Engineer: What is the target, and where does the binder sit?

Analyst: It is a DUF1398 family protein from Bacillaceae, or possibly one domain of it. A nanobody is modelled against a site of helices, strands and loops that mixes hydrophobic side chains with several charged ones. All structures and binding effects here are predictions, not laboratory measurements.

Engineer: The target sequence is MLDELSQRGINEYEIEVATGQATYKGVYKEFKTDSQVNLVVSDNFNRKKVLAAIANISLPFLAFLQEIAEAGIVSYRVLIQEKKVLYLGARGEEIEEQLKI

The starting nanobody, numbered sequentially along its chain, is EVQLLESGGGLVQPGGSLRLSCAASGRTFFIFITAWFRQAPGKERELVSEIYGPDNSEYADSVKGRFTISRDNSKNTLYLQMNSLKPEDTAVYYCNALKLGKVYVESYWGQGTLVTVSS

Backbone model:
């Protein structure tokens, strides 16, 4: 729960995997970052590959984005108060990750 | 890893102006919130201003209308223009950057630059 984003009034954010662009939202604010990369998202959703990327806690963030892009994830949302992440594939595939405190 | 270096502090008379700079070095990918904080002697560190994106910034009430935050992404540099300075603005000013990580945001702080406003 001690999340610096929450302390700044942000309660969720979403990452567009192809661009690394983040949209973050709070009660009275919503902001987008610039596009920072140009990744190709695979047409082939691969649940095992997504779960492997999630489990590899040593992946640098760019490498993580590359792994889930190759696994068919188009975006993910971090729900800070609910402490969970929702990963979305192009055809409505979903994977939920419960964050530990 | 990101390193932040503040500059531009100094001694100024009330009513004067200073411009603070914060240069970011190292890998700066996925930095999305940058801010200025200050800490006066004997007080807790407080948020002065933050900038979220190209057209989105916020200010503490005590500095609104006098201070302007800006950011030059091509130079990885954050600025604070401080006008109409008052003795109450005397503090060490710190640069802060939030960088997206896989699970958490990572927070980076500069060493601070001293601003003294005295007659």
């Amino acid at each position: 729960m001690l999340d610096e984003l929450s302390q700044r009034g942000i309660n969720e954010y979403e990452i567009e995997v192809a661009t690394g662009q983040a949209t973050y939202k709070g009660v009275y604010k919503e902001f987008k970052t610039d596009s920072q990369v140009n990744l190709v998202v695979s047409d082939n959703f691969n649940r095992k590959k997504v779960l492997a990327a999630i489990a590899n806690i040593s992946l640098p963030f760019l490498a993580f984005l590359q792994e889930i892009a190759e696994a068919g994830i188009v975006s993910y949302r971090v729900l800070i108060q609910e402490k969970k992440v929702l990963y979305l594939g192009a055809r409505g595939e979903e994977i939920e990750e419960q964050l530990k405190i | 890893e990101v390193q932040l270096l503040e500059s531009g502090g100094g001694l100024v008379q009330p009513g004067g102006s200073l411009r603070l700079s914060c240069a970011a070095s190292g890998r700066t990918f996925f930095i999305f919130i940058t801010a200025w904080f200050r800490q006066a002697p004997g007080k807790e560190r407080e948020l002065v201003s933050e900038i979220y994106g190209p057209d989105n910034s916020e200010y503490a009430d005590s500095v609104k209308g006098r201070f302007t935050i800006s950011r030059d992404n091509s130079k990885n540099t954050l600025y604070l223009q401080m006008n109409s300075l008052k003795p109450e603005d005397t503090a060490v000013y710190y640069c802060n950057a939030l960088k997206l990580g896989k699970v958490y945001v990572e927070s980076y702080w500069g060493q601070g630059t001293l601003v003294t406003v005295s007659s």

Does T34L/P54A hurt or help binding?

Analyst: It is predicted to help, so the pair enters the parent sequence, the best design so far. Binder position 34 in CDR1 has no steady contact either way, while 54 in CDR2 stops grazing target Lys32 and Asp34. Binder Leu98 gains packing on target Glu4, and binder Tyr52 loses a hydrogen bond to target Lys29. These shifts don't clearly explain the gain, and neither mutation can be credited alone.

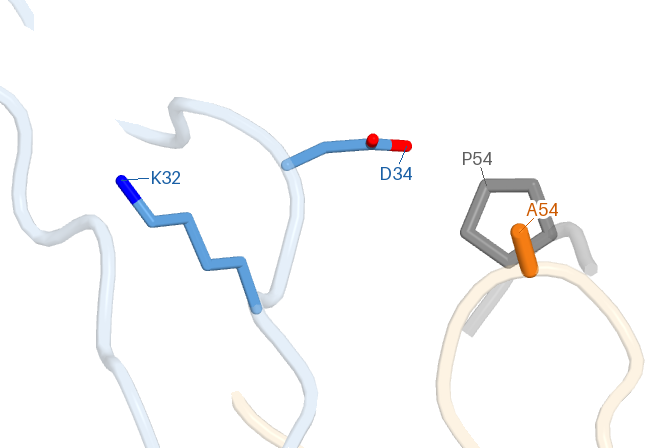
P54A near target Lys32 and Asp34, with the old side chain gray, the new one orange and target residues blue. Only one of the repeated predictions is pictured each time, with dashes for its possible hydrogen bonds; the text follows the consensus of the predictions, so the two can differ.

Engineer: What happens when the binder carries K102P in CDR3?

Analyst: Binding probably deteriorates, so the parent stands. The lysine hydrogen-bonds to the target backbone at Ala53, Ile54 and Asn56, and packs on Ile54 and Phe64. Proline keeps a backbone hydrogen bond to target Tyr76 and packs on Phe61 and Phe64. In this parent, that apparently doesn't repay the lost bonds.

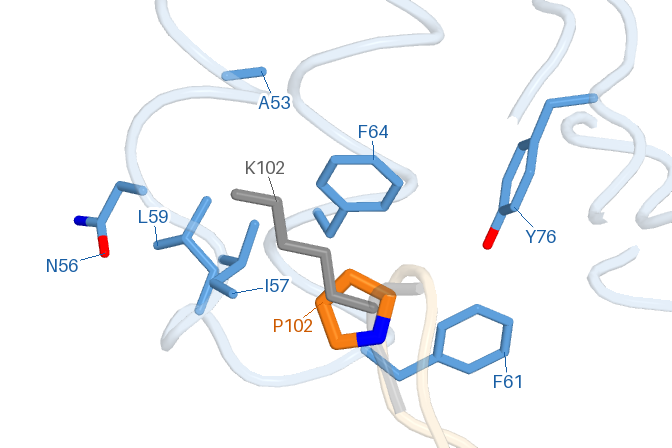
K102P with target Ala53, Asn56, Phe61, Phe64 and Tyr76.

Engineer: How would you characterise L100Q, also in CDR3?

Analyst: Improved binding is predicted, and the mutation is carried forward. Glutamine preserves leucine's packing on target Tyr13, Ile15 and Phe61 while adding hydrogen bonds to Tyr13 and Tyr24. Tyrosines offer both a ring and a hydroxyl, which plausibly suits a side chain with a polar tip.

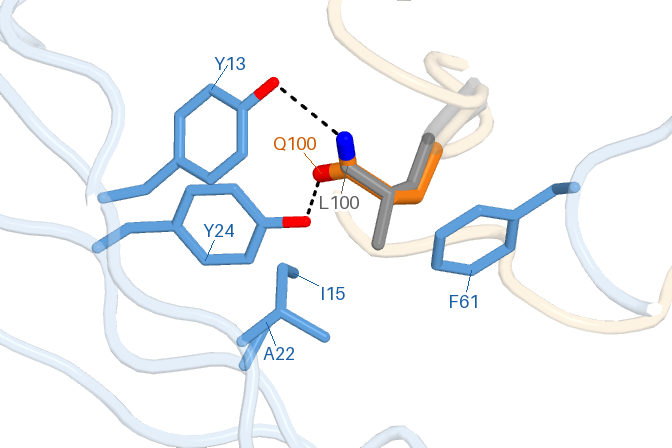
L100Q with target Tyr13, Ile15, Tyr24 and Phe61.

Engineer: Does Q100P strengthen the binder's hold?

Analyst: No, predicted binding gets weaker, and glutamine stays. Of the target partners, proline retains only Phe61. It lacks the reach and the amide, which likely accounts for the decline despite some new packing elsewhere.

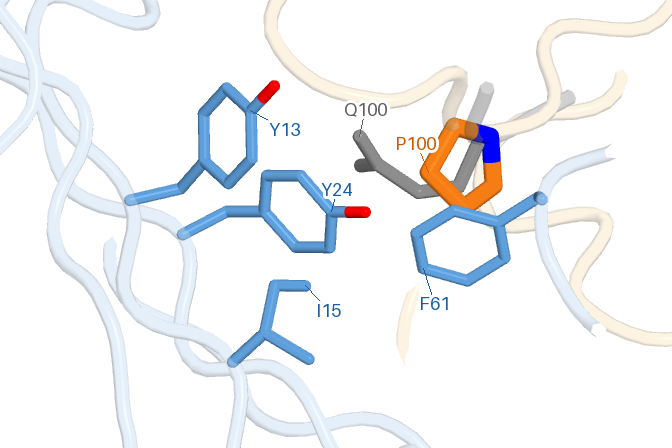
Q100P with target Tyr13, Ile15, Tyr24 and Phe61.

Engineer: Does L98M in CDR3 hurt or help?

Analyst: Neither, by prediction, so the parent is unchanged. Leucine packs on Glu4 and Arg8 of a target helix, and methionine keeps both while adding Leu5. Either seems able to cover the hydrocarbon stems of those charged residues.

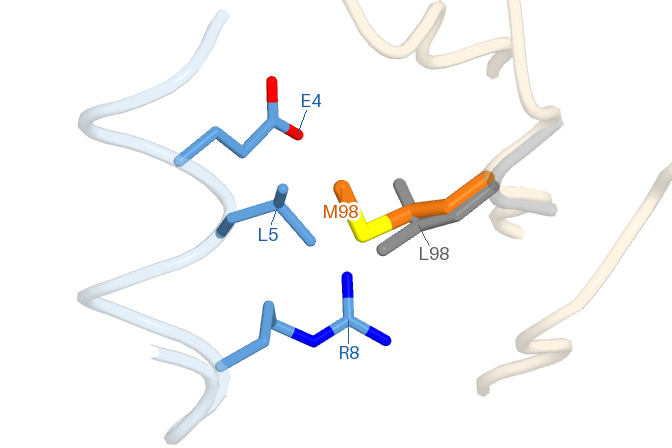
L98M with target Glu4, Leu5 and Arg8.

Engineer: What happens with E50L/V103I?

Analyst: Binding probably deteriorates sharply, and both are dropped. Binder Glu50 in CDR2 forms salt bridges with target Arg8 and Lys29, whereas leucine merely packs on Arg8. At CDR3 position 103, isoleucine keeps the backbone hydrogen bond to target Tyr13 and packing on Val85 and Leu99, but trades Val78 for Phe64 and Tyr76. The lost salt bridges are the likelier cause, though this candidate can't separate the two mutations.

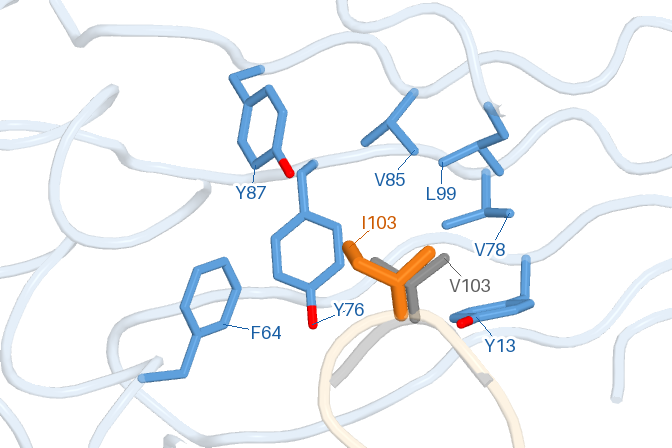
V103I with target Tyr13, Phe64, Tyr76, Val78, Val85 and Leu99.

Engineer: What is the outcome of S107D in CDR3?

Analyst: Binding is expected to be essentially unchanged, so serine remains. Its hydrogen bond to target Glu4 gives way to packing that brings two negative charges close. That sounds unfavorable, yet costs little, suggesting this contact carries little weight.

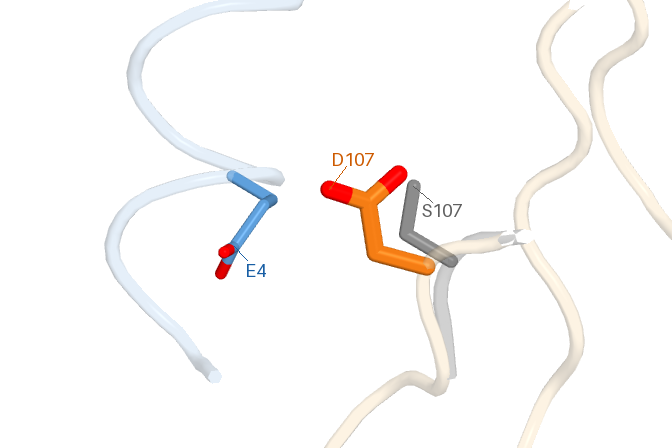
S107D beside target Glu4.

Engineer: Does E50W tighten the hold?

Analyst: No, modelled binding gets much weaker, and the parent keeps glutamate. Tryptophan packs on target Arg8 and Lys29 but offers neither a countercharge. Binder Gln100 also loses its contacts with target Tyr13. Both candidates that remove this acid fall steeply, which points to the salt bridges as an anchor.

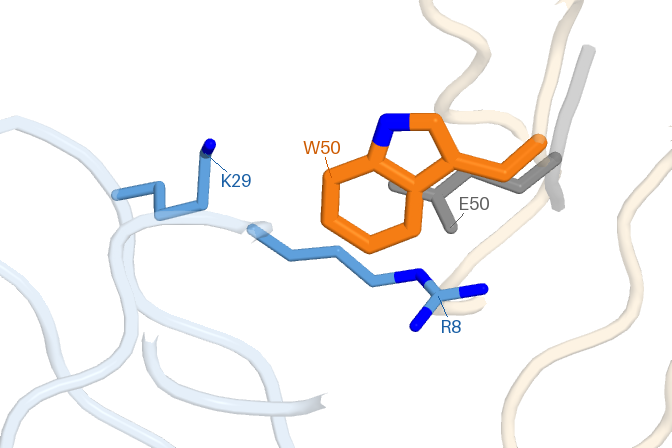
E50W with target Arg8 and Lys29.

Engineer: Does G53L in CDR2 help or hurt?

Analyst: It is predicted to hurt badly and is discarded. Glycine brushes target Phe31 and Lys32, while leucine only grazes Asp34. Those faint contacts don't explain so large a loss. The loop may need glycine's small size or backbone freedom.

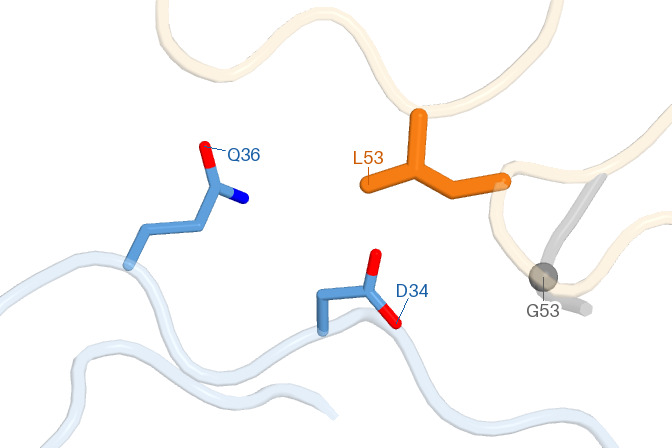
G53L near target Asp34 and Gln36, with the old binder superimposed on the new pose.

Engineer: What happens when CDR1 carries F32L?

Analyst: Binding probably declines, so phenylalanine stays. Its ring packs on target Leu5, Tyr24 and Phe31. Leucine keeps the two aromatic partners but loses Leu5, and presumably fills this hydrophobic patch less completely.

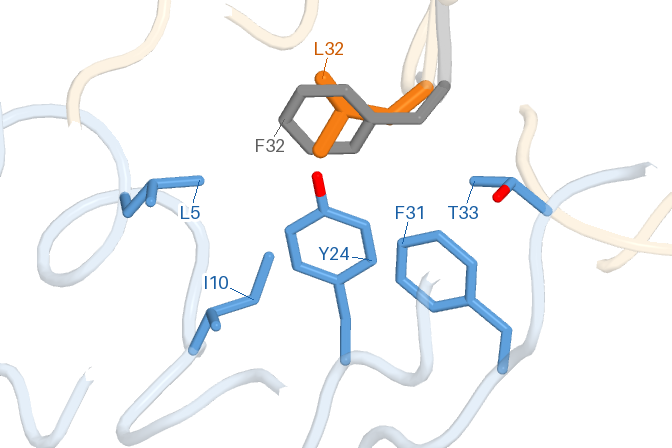
F32L with target Leu5, Tyr24 and Phe31.

Engineer: And how would you describe F32G?

Analyst: Severely impaired binding is predicted, and the parent stands. Glycine makes only glancing contact with target Phe31 and Thr33, and binder Gln100 loses its hydrogen bond to target Tyr13. The order of phenylalanine, leucine, then glycine suggests that hydrophobic bulk matters here.

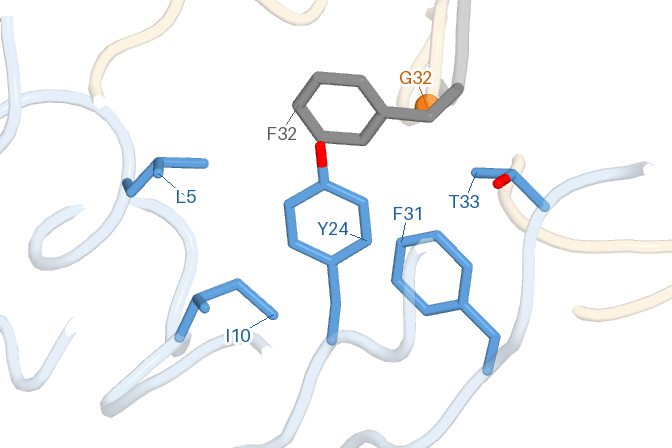
F32G with target Leu5, Tyr24, Phe31 and Thr33.

Engineer: Does Y52K in CDR2 strengthen binding?

Analyst: No, predicted binding is far weaker, so tyrosine is retained. It packs on target Lys29 and Phe31. Lysine still meets Phe31 but puts a positive charge near Lys29, and binder Glu50 loses its salt bridge to that residue. Repulsion and the disrupted pairing probably both contribute.

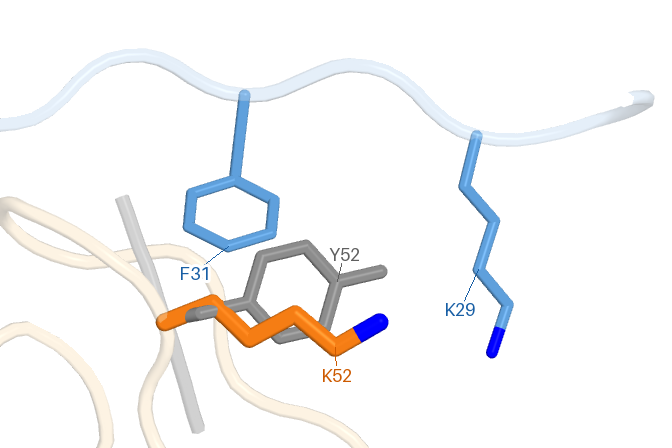
Y52K with target Lys29 and Phe31.

Engineer: Does K102P hurt or help in the current parent?

Analyst: Here it is predicted to help, and it joins the parent sequence. The lysine being replaced hydrogen-bonds to the target backbone at Ala53 and Asn56, without its earlier Ile54 contacts. Proline now packs on target Ile57 as well as Phe61 and Phe64, keeping the backbone bond to Tyr76. The two parents differ only by L100Q, so binder Gln100 may seat the loop such that proline gives up less and gains more.

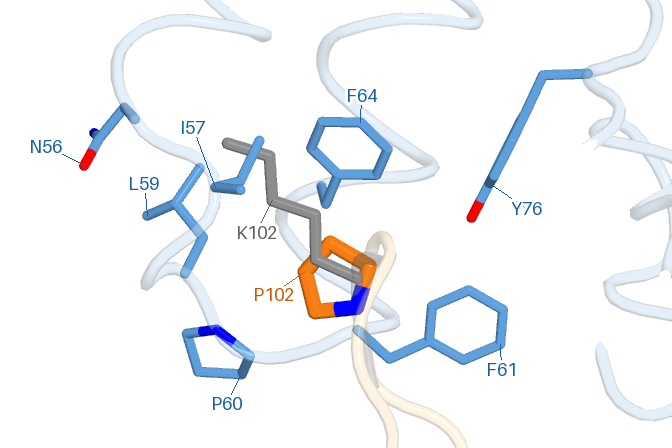
K102P with target Asn56, Ile57, Phe61, Phe64 and Tyr76.

Engineer: What happens with F29L in CDR1?

Analyst: Binding probably stays level, and the mutation isn't adopted. Phenylalanine only skims target Gln36. Leucine packs against it, and binder Phe30 gains a backbone hydrogen bond to it, but these additions appear to matter little.

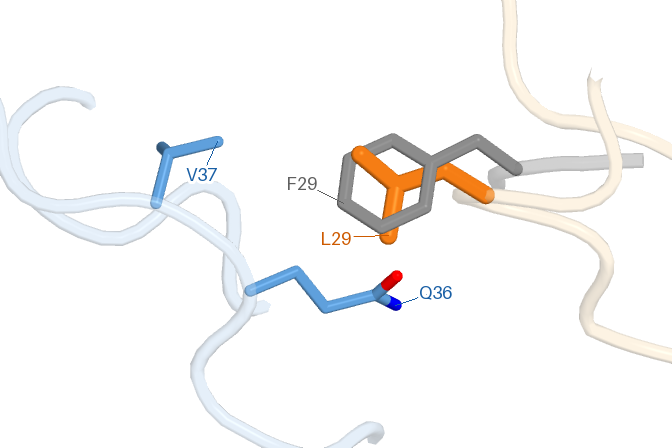
F29L with target Gln36 and Val37.

Engineer: How does L98A fare?

Analyst: Impaired binding is expected, so leucine stays. Alanine gives up the packing on target Glu4 and Arg8 and makes no lasting contact. Since methionine is tolerated, the position seems to need enough length to reach the helix.

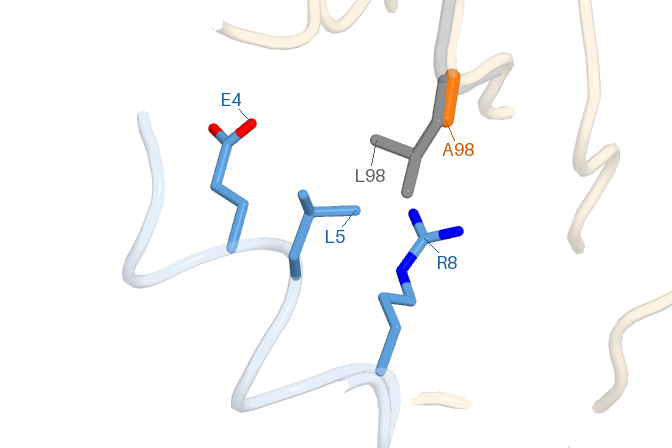
L98A with target Glu4, Leu5 and Arg8.

Engineer: Does N96E/Y104M in CDR3 strengthen the hold?

Analyst: No, predicted binding stays roughly where it was, and the parent is kept. At binder position 96, a hydrogen bond to target Arg8 becomes a salt bridge. At 104, methionine keeps target Leu2 and adds Met1, but loses tyrosine's packing on Ile57 and hydrogen bond to the Lys100 backbone. The mutations may offset each other, or each may do little.

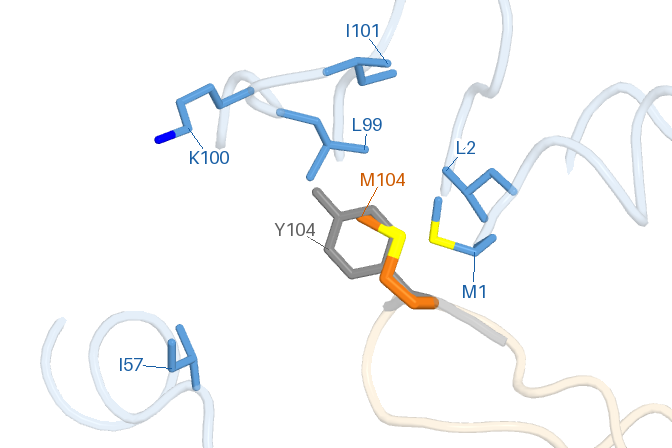
Y104M with target Met1, Leu2, Ile57 and Lys100.

Engineer: Which design is best overall?

Analyst: The one carrying T34L/P54A/L100Q/K102P. It is predicted to bind far better than the start, with a confidently modelled interface. Its sequence is EVQLLESGGGLVQPGGSLRLSCAASGRTFFIFILAWFRQAPGKERELVSEIYGADNSEYADSVKGRFTISRDNSKNTLYLQMNSLKPEDTAVYYCNALKQGPVYVESYWGQGTLVTVSS

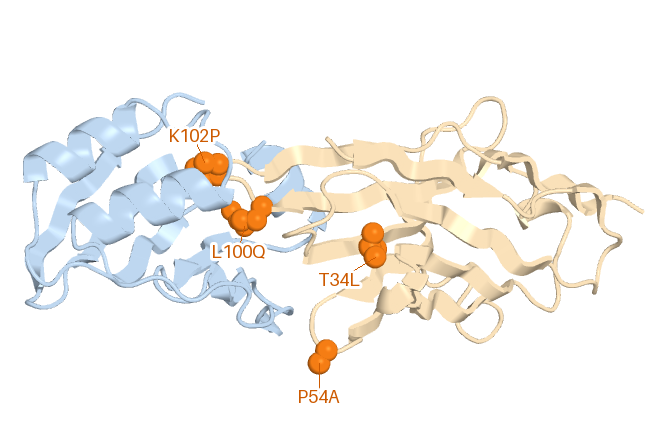
The final complex, with the target pale blue, the binder pale orange and side chains that differ from the start as orange spheres.

Engineer: So what does this target want from a binder?

Analyst: The predictions favor an acid at binder position 50, paired with target Arg8 and Lys29, with tyrosine at 52 and glycine at 53. They favor a large aromatic at binder position 32 against target Leu5, Tyr24 and Phe31, and a long hydrophobic side chain at 98 against Glu4 and Arg8. At binder position 100 they prefer glutamine, which both packs and hydrogen-bonds with the target's tyrosines. With it present, proline at 102 suits target Ile57, Phe61 and Phe64.

Binder positions 29 and 107 look more forgiving. The predictions argue against a hydrophobic replacement at 50, a positive charge near target Lys29, bulk at 53, smaller side chains at 32 or 98, and proline at 100.